# Minibinder substitutions against a LytTR family DNA-binding domain

The target is the LytTR family transcriptional regulator DNA-binding domain-containing protein from Catenibacterium.

Target sequence: MNHIIYIHTHEHLTTIYTKEKNYHLYKPLKVVLKEIGSKQIVQINKNTCINTRYITKINQLDIYLNLEIFKLSYKYKNKFYEALKKKSEDF

Starting binder: GEYDEYNYLTFIVDDKENGDIVVINLPRSLSKAEKVEKLVEVAKNSDISDEAKAEIMRKAEKVKSQ

Modelled complex:
Amino acid sequence: MNHIIYIHTHEHLTTIYTKEKNYHLYKPLKVVLKEIGSKQIVQINKNTCINTRYITKINQLDIYLNLEIFKLSYKYKNKFYEALKKKSEDF
Amino acid sequence: GEYDEYNYLTFIVDDKENGDIVVINLPRSLSKAEKVEKLVEVAKNSDISDEAKAEIMRKAEKVKSQ
Repeated sequence: MNHIIYIHTHEHLTTIYTKEKNYHLYKPLKVVLKEIGSKQIVQINKNTCINTRYITKINQLDIYLNLEIFKLSYKYKNKFYEALKKKSEDF
Repeated sequence: GEYDEYNYLTFIVDDKENGDIVVINLPRSLSKAEKVEKLVEVAKNSDISDEAKAEIMRKAEKVKSQ
């Protein structure tokens, strides 16, 4: 399962959005994240995880993946920025 | 940047004038020249402050000098 862009859960259905096709799984988000096992995939609110490689901009709680805007909730803010800072260049 | 499980080099630029954090992800497989070109392209083509553009250009120069 390559090129994951983001993952969203709604009413017991977790959808993995990729560049090629989407995968619909009757599994909790937590189970799906464990099966994927990628540290590039970071949770941003109770229902949504994003792949940080596709982030282009952040404005306050708005995370931009190209033209799509995803909402960062306050509960996930600190862990999200910790994960993003670990990926930054070192100079 | 951090190399452990990612095939991407990530640059983060704080555009304080616009309240934006600009994130630039470059594949590590790009040549030095290609990385510099991509950074310059982002600085020229993005709706960002002059200060943020200058910071991106400084990062491009550091990549070039390595």

All structures here are computer models, and every binding outcome is predicted from them rather than measured.

## The binder's opening loop and two strands

Q: Suppose the binder carries glutamate 5 to aspartate and aspartate 20 to serine. Would predicted binding be poorer?

A: Yes, poorer. Originally, loop residue Glu5 rests against target Lys39, while Asp20 in the second strand touches target Lys57 and hydrogen-bonds to Asn59. Shortening one acid and removing the other may weaken attraction to the lysines, but the variant has no reliable placement.

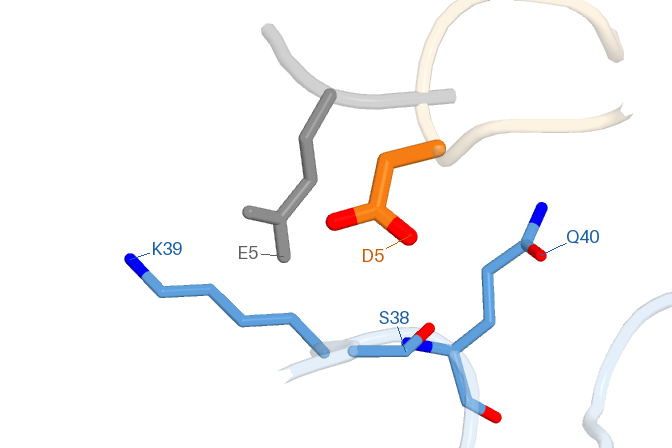
Glutamate 5 to aspartate, overlaid on the earlier pose near target Lys39, with the old side chain gray, the new orange and target residues blue. The close-ups each come from a single predicted structure, whose polar contacts are dashed; the description keeps to bonds found in a majority of the models.

Q: Are glycine 1 to alanine and tyrosine 8 to glutamine likely to strengthen binding?

A: No, they probably weaken it. Position 1 makes no lasting contact either way. In the first strand, Gln8 still touches target Arg53 but lacks tyrosine's hydrogen bond, and binder Glu5 leaves target Lys39. A broad ring may suit this site better.

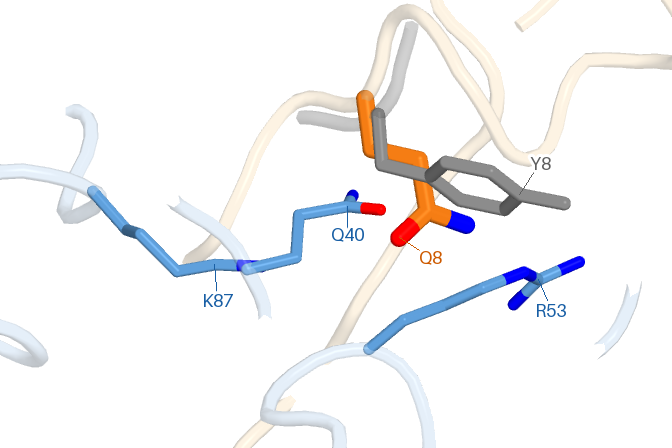
Tyrosine 8 to glutamine beside target Gln40, Arg53 and Lys87.

Q: What happens with isoleucine 12 to tyrosine and valine 23 to isoleucine?

A: Predicted binding falls sharply. Binder Ile12 lies against target helix residue Leu84 and nearby Ser88. Binder Val23 touches target Ile55 and pairs backbones with Thr56. Larger side chains may crowd these sites, though the variant's pose is uncertain.

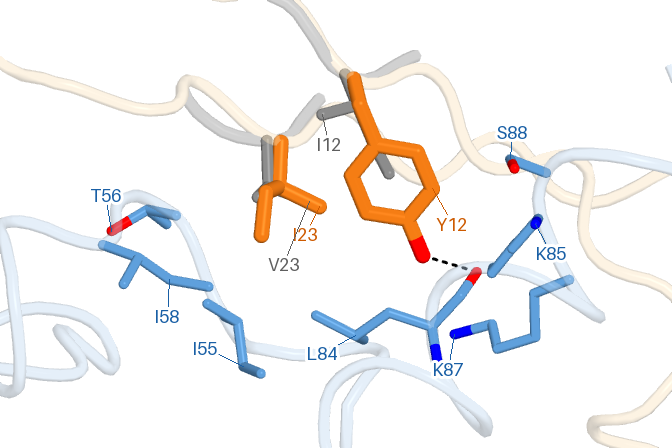
Valine 23 to isoleucine and isoleucine 12 to tyrosine near target Ile55, Thr56 and Leu84.

Q: Suppose aspartate 20 to tryptophan accompanies valine 23 to isoleucine. Would the modeled binder be poorer?

A: Yes, much poorer, with no dependable pose. Tryptophan puts a bulky, uncharged ring where an acid meets target Lys57 and Asn59, a plausible mismatch, although Ile23 may contribute.

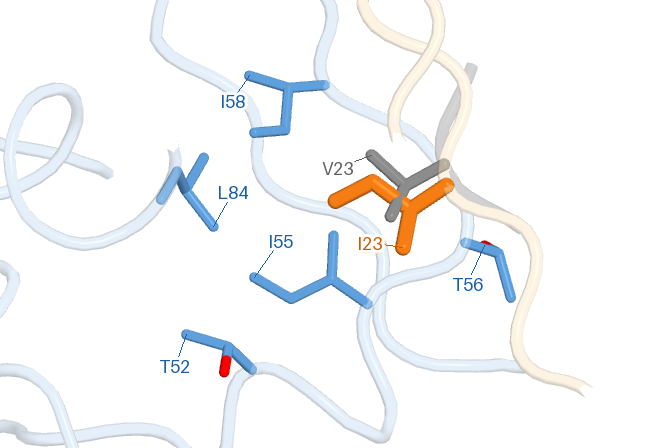
Valine 23 to isoleucine near target Ile55, Thr56 and Ile58.

Q: Are glutamate 5 to phenylalanine and asparagine 25 to methionine likely to strengthen binding?

A: No, they probably weaken it greatly. Binder Asn25, in the second strand, hydrogen-bonds to the target backbone at Thr52, Arg53 and Ile55. Methionine has no amide for that job, and phenylalanine offers target Lys39 no charge. No trustworthy pose emerges to confirm either explanation.

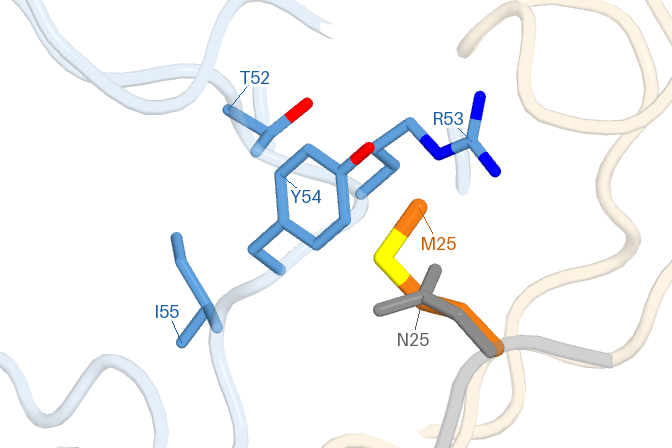
Asparagine 25 to methionine, overlaid on the earlier pose near target Thr52, Arg53 and Ile55.

Q: What happens with glutamate 5 to aspartate, leucine 9 to serine and aspartate 20 to tyrosine?

A: Binding likely goes down, and the placement is unresolved. Besides altering both acids that face target lysines, this step shrinks the first-strand side chain lying along target Glu89. Any of these could matter.

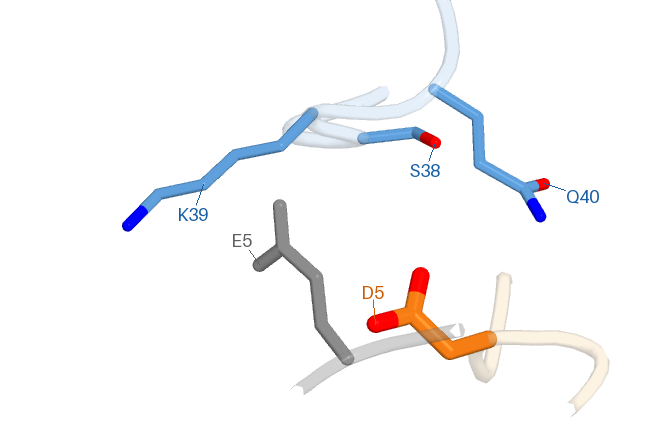
Glutamate 5 to aspartate, overlaid on the earlier pose near target Lys39 and Gln40.

Q: Suppose we combine glutamate 2 to aspartate, tyrosine 6 to leucine and valine 23 to isoleucine. Would predicted binding suffer?

A: Yes. Position 2 stays free, while Leu6 gives up tyrosine's contacts with target Lys39, Gln40 and Lys87. Ile23 keeps its backbone pairing and touches target Ile55 and Ile58. Its recurrence in weaker variants makes it suspect, but it is never tested alone.

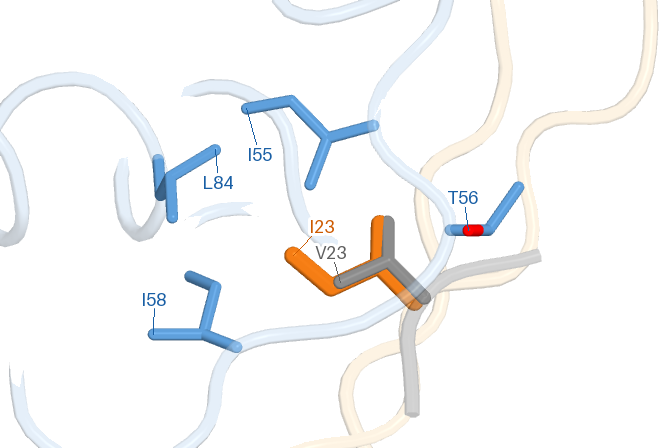
Valine 23 to isoleucine beside target Ile55, Thr56 and Ile58.

Q: Are glycine 1 to serine and glutamate 2 to isoleucine likely to strengthen binding?

A: No, they are probably neutral. These previously free positions only graze the target's tip, Ser1 at Met1 and Ile2 at Met1 and Asn2. The starting binder remains the working design.

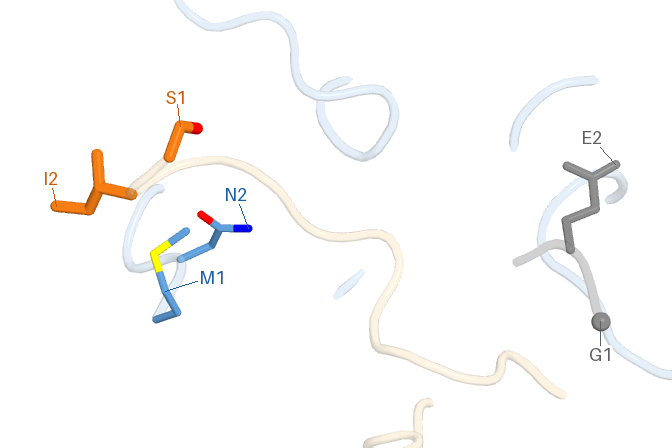
Glutamate 2 to isoleucine and glycine 1 to serine near target Met1 and Asn2, with the old binder overlaid on the new pose.

Q: What happens with glutamate 2 to alanine, tyrosine 8 to methionine and glycine 19 to leucine?

A: Binding likely drops, and no clear pose emerges. Methionine removes the ring beside target Arg53. Binder Gly19 hydrogen-bonds through its backbone to target Asn59, and leucine may hinder the backbone shape this requires.

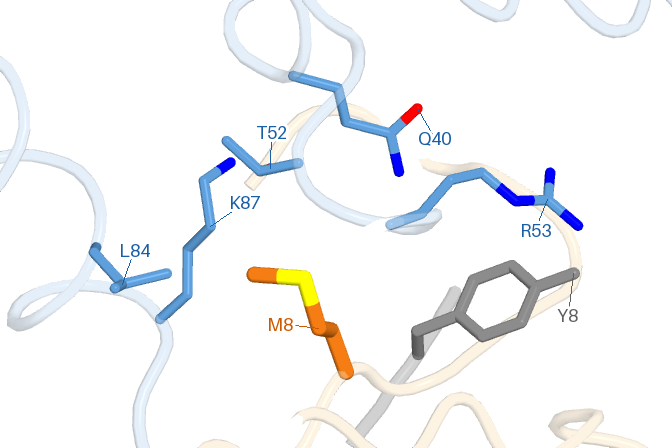
Tyrosine 8 to methionine, overlaid on the earlier pose near target Gln40, Thr52 and Arg53.

## The strands and the target's tail

Q: Suppose isoleucine 12 to leucine joins isoleucine 21 to leucine. Would the modeled binder be poorer?

A: No, better, and both enter the working design. Leu12 keeps target Leu84 and Ser88 and adds Lys85. Leu21 retains backbone pairing with target Ile58 and now leans on that residue instead of Tyr81. Binder Val23 also reaches target Ile58, while binder Tyr8 loses its hydrogen bond to target Arg53. Leucine branches farther from the backbone, which may improve the fit at either site.

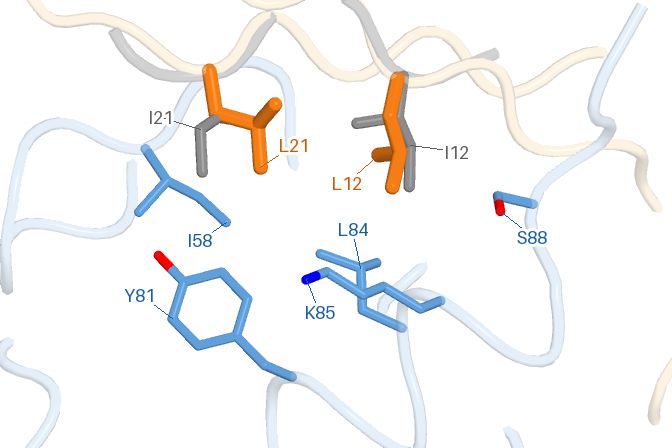
Isoleucine 21 to leucine and isoleucine 12 to leucine near target Ile58, Tyr81, Leu84 and Lys85.

Q: Are leucine 12 to tyrosine and lysine 62 to tryptophan likely to strengthen binding?

A: No, a large loss is predicted, without a convincing pose. Tyrosine again may be too bulky beside target Leu84. Lys62, in the binder's second helix, touches target Phe91 and hydrogen-bonds to its backbone, a role tryptophan may fill poorly.

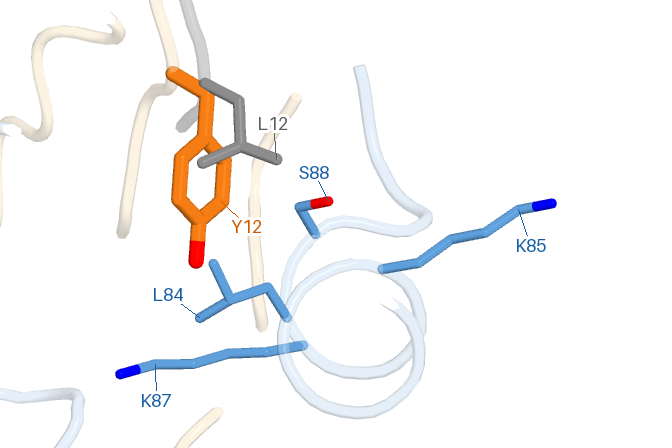
Leucine 12 to tyrosine near target Leu84, Lys85 and Ser88.

Q: What happens with tyrosine 8 to proline and threonine 10 to isoleucine?

A: Binding likely declines. Pro8 keeps target Gln40 but loses tyrosine's contact with Arg53 and hydrogen bond to Thr52. Position 10's backbone pairing moves from target Glu89 to Lys87, suggesting a shifted strand. A new backbone hydrogen bond from binder Tyr6 to target Gln40 apparently cannot compensate.

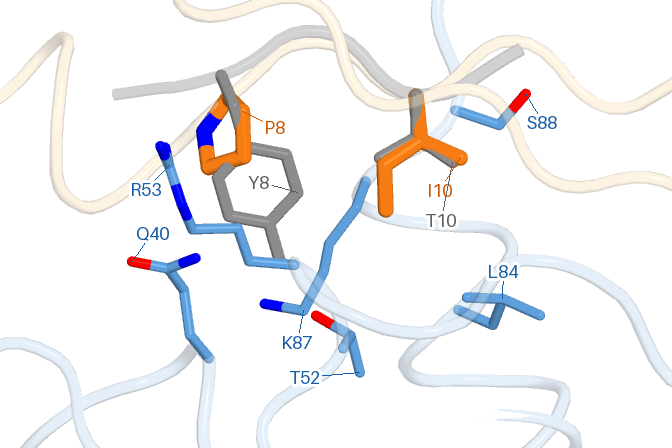
Threonine 10 to isoleucine and tyrosine 8 to proline near target Gln40, Arg53, Lys87 and Ser88.

Q: Suppose we make asparagine 25 to proline and glutamine 66 to tyrosine. Would predicted binding be poorer?

A: Yes. Tyr66 rests on target Phe91, which glutamine only brushes. Pro25, however, keeps contact with target Arg53 while losing asparagine's hydrogen bonds to the target backbone, probably the greater effect.

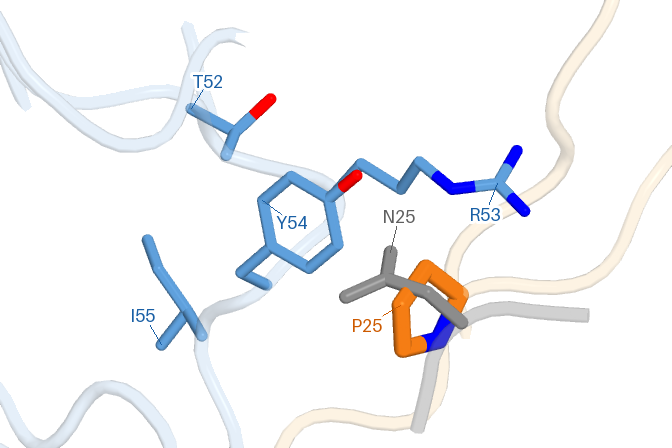
Asparagine 25 to proline beside target Thr52, Arg53 and Ile55.

Q: Are glutamate 5 to tyrosine, leucine 21 to valine and lysine 62 to arginine likely to strengthen binding?

A: No, they probably weaken it severely. Tyr5 forfeits the working design's salt bridge to target Lys39 and merely skims Lys87. The shorter Val21 keeps backbone pairing but no longer nestles against target Ile58. Arg62 preserves lysine's contacts with target Phe91, so the other substitutions seem likelier causes.

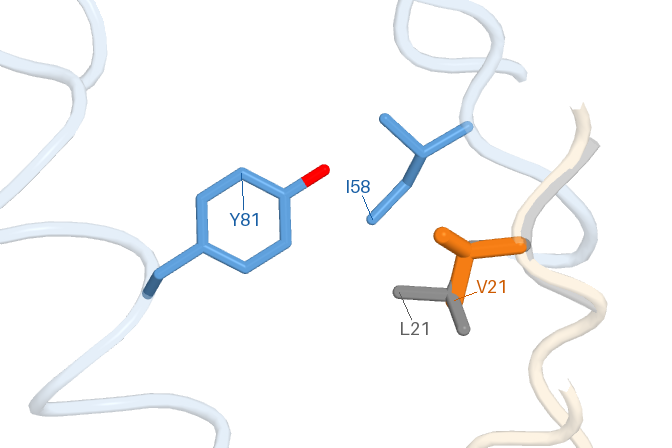
Leucine 21 to valine near target Ile58 and Tyr81.

## The opening loop, first strand and second helix

Q: What happens with tyrosine 3 to asparagine and leucine 9 to methionine?

A: Binding likely goes up, and the working design takes both. Asn3 drops tyrosine's contact with target Ser38, Met9 lies along target Glu89 as leucine does, and binder Tyr6 picks up target Gln40. These contacts do not clearly explain the gain.

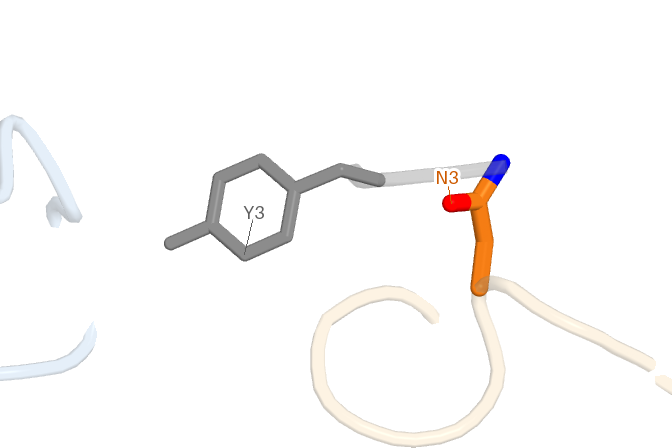
Tyrosine 3 to asparagine, with the old binder overlaid on the new pose and no target residue close enough to draw.

Q: Suppose leucine 12 to glycine comes with lysine 59 to arginine. Would the modeled binder be poorer?

A: Yes, far poorer. Glycine abandons target Leu84, Lys85 and Ser88, only grazing Asp90 and Phe91. Binder Phe11 leaves target Glu89, and binder Asn25 loses its bond to target Thr52. The formerly free helix position 59 gains a salt bridge to target Asp90, but the emptied hydrophobic site probably matters more.

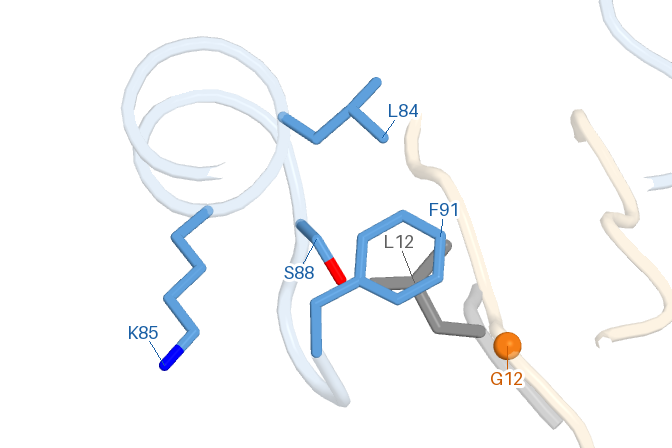
Leucine 12 to glycine near target Leu84, Lys85, Ser88 and Phe91.

Q: Are tyrosine 6 to lysine and lysine 59 to glutamate likely to strengthen binding?

A: No, they probably weaken it. Lys6 loses target Gln40, and Glu59 finds no steady partner. Binder Glu5 gains contact with target Lys39, but binder Thr10 and Phe11 let go of target Glu89. Charge repulsion is plausible at either site, near the target's lysines or its acidic tail.

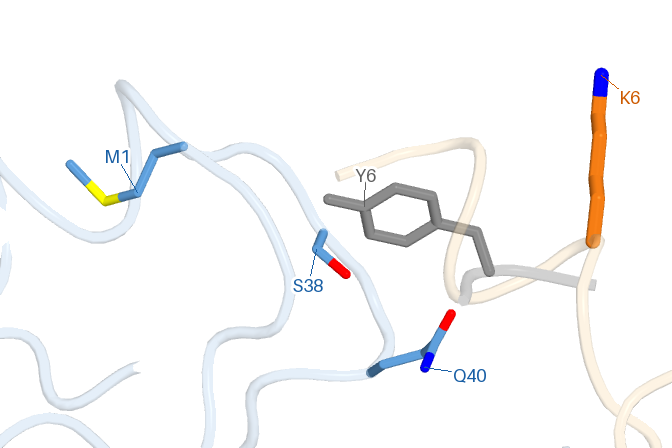
Tyrosine 6 to lysine near target Ser38 and Gln40.

Q: What happens with tyrosine 6 to leucine, asparagine 7 to proline and valine 22 to isoleucine?

A: Binding likely rises, and all three are kept. Leu6 trades target Gln40 for Lys39 and Lys87, while previously free position 7 takes over Gln40. Ile22 only brushes target Thr56, where valine also brushes Lys57. Leu6 makes no steady contact in its earlier variant, so proline may help by shaping the loop.

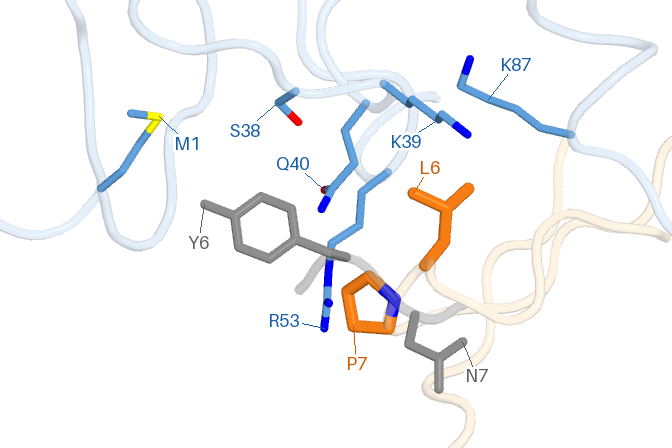
Tyrosine 6 to leucine and asparagine 7 to proline near target Lys39, Gln40 and Lys87.

## What this target wants

The best design carries Asn3, Leu6, Pro7, Met9, Leu12, Leu21 and Ile22. It is predicted to bind far better than the start, with a confidently modeled interface.

Final binder: GENDELPYMTFLVDDKENGDLIVINLPRSLSKAEKVEKLVEVAKNSDISDEAKAEIMRKAEKVKSQ

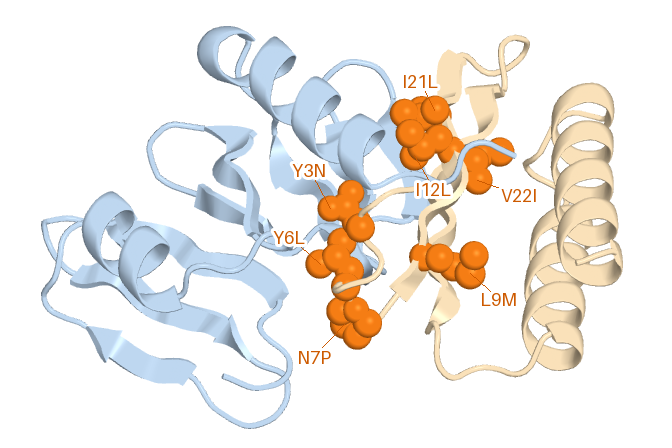
The final complex, with the target pale blue, the binder pale orange and side chains that differ from the start as orange spheres.

Substitutions always come in groups here, so individual preferences are inferences. The predictions favor backbone pairing of binder Thr10, Leu21 and Val23 with target Glu89, Ile58 and Thr56, respectively. They favor medium-sized hydrophobic side chains alongside: Leu12 against target Leu84, and Leu21 and Val23 against target Ile58.

Around this core, the models prefer binder Glu5 and Asp20 facing target Lys39 and Lys57, binder Tyr8 beside target Arg53, and the amide of binder Asn25 on the target backbone. Binder Leu6 and Pro7 together suit the target's Lys39–Gln40 loop. Binder Met9 and Phe11 lie along target Glu89, while Phe11 and the binder's second helix surround target Phe91.

The predictions argue against tyrosine or glycine at binder position 12, valine at 21, isoleucine at 23, and losing the acids at 5 and 20, the ring at 8 or the amide at 25.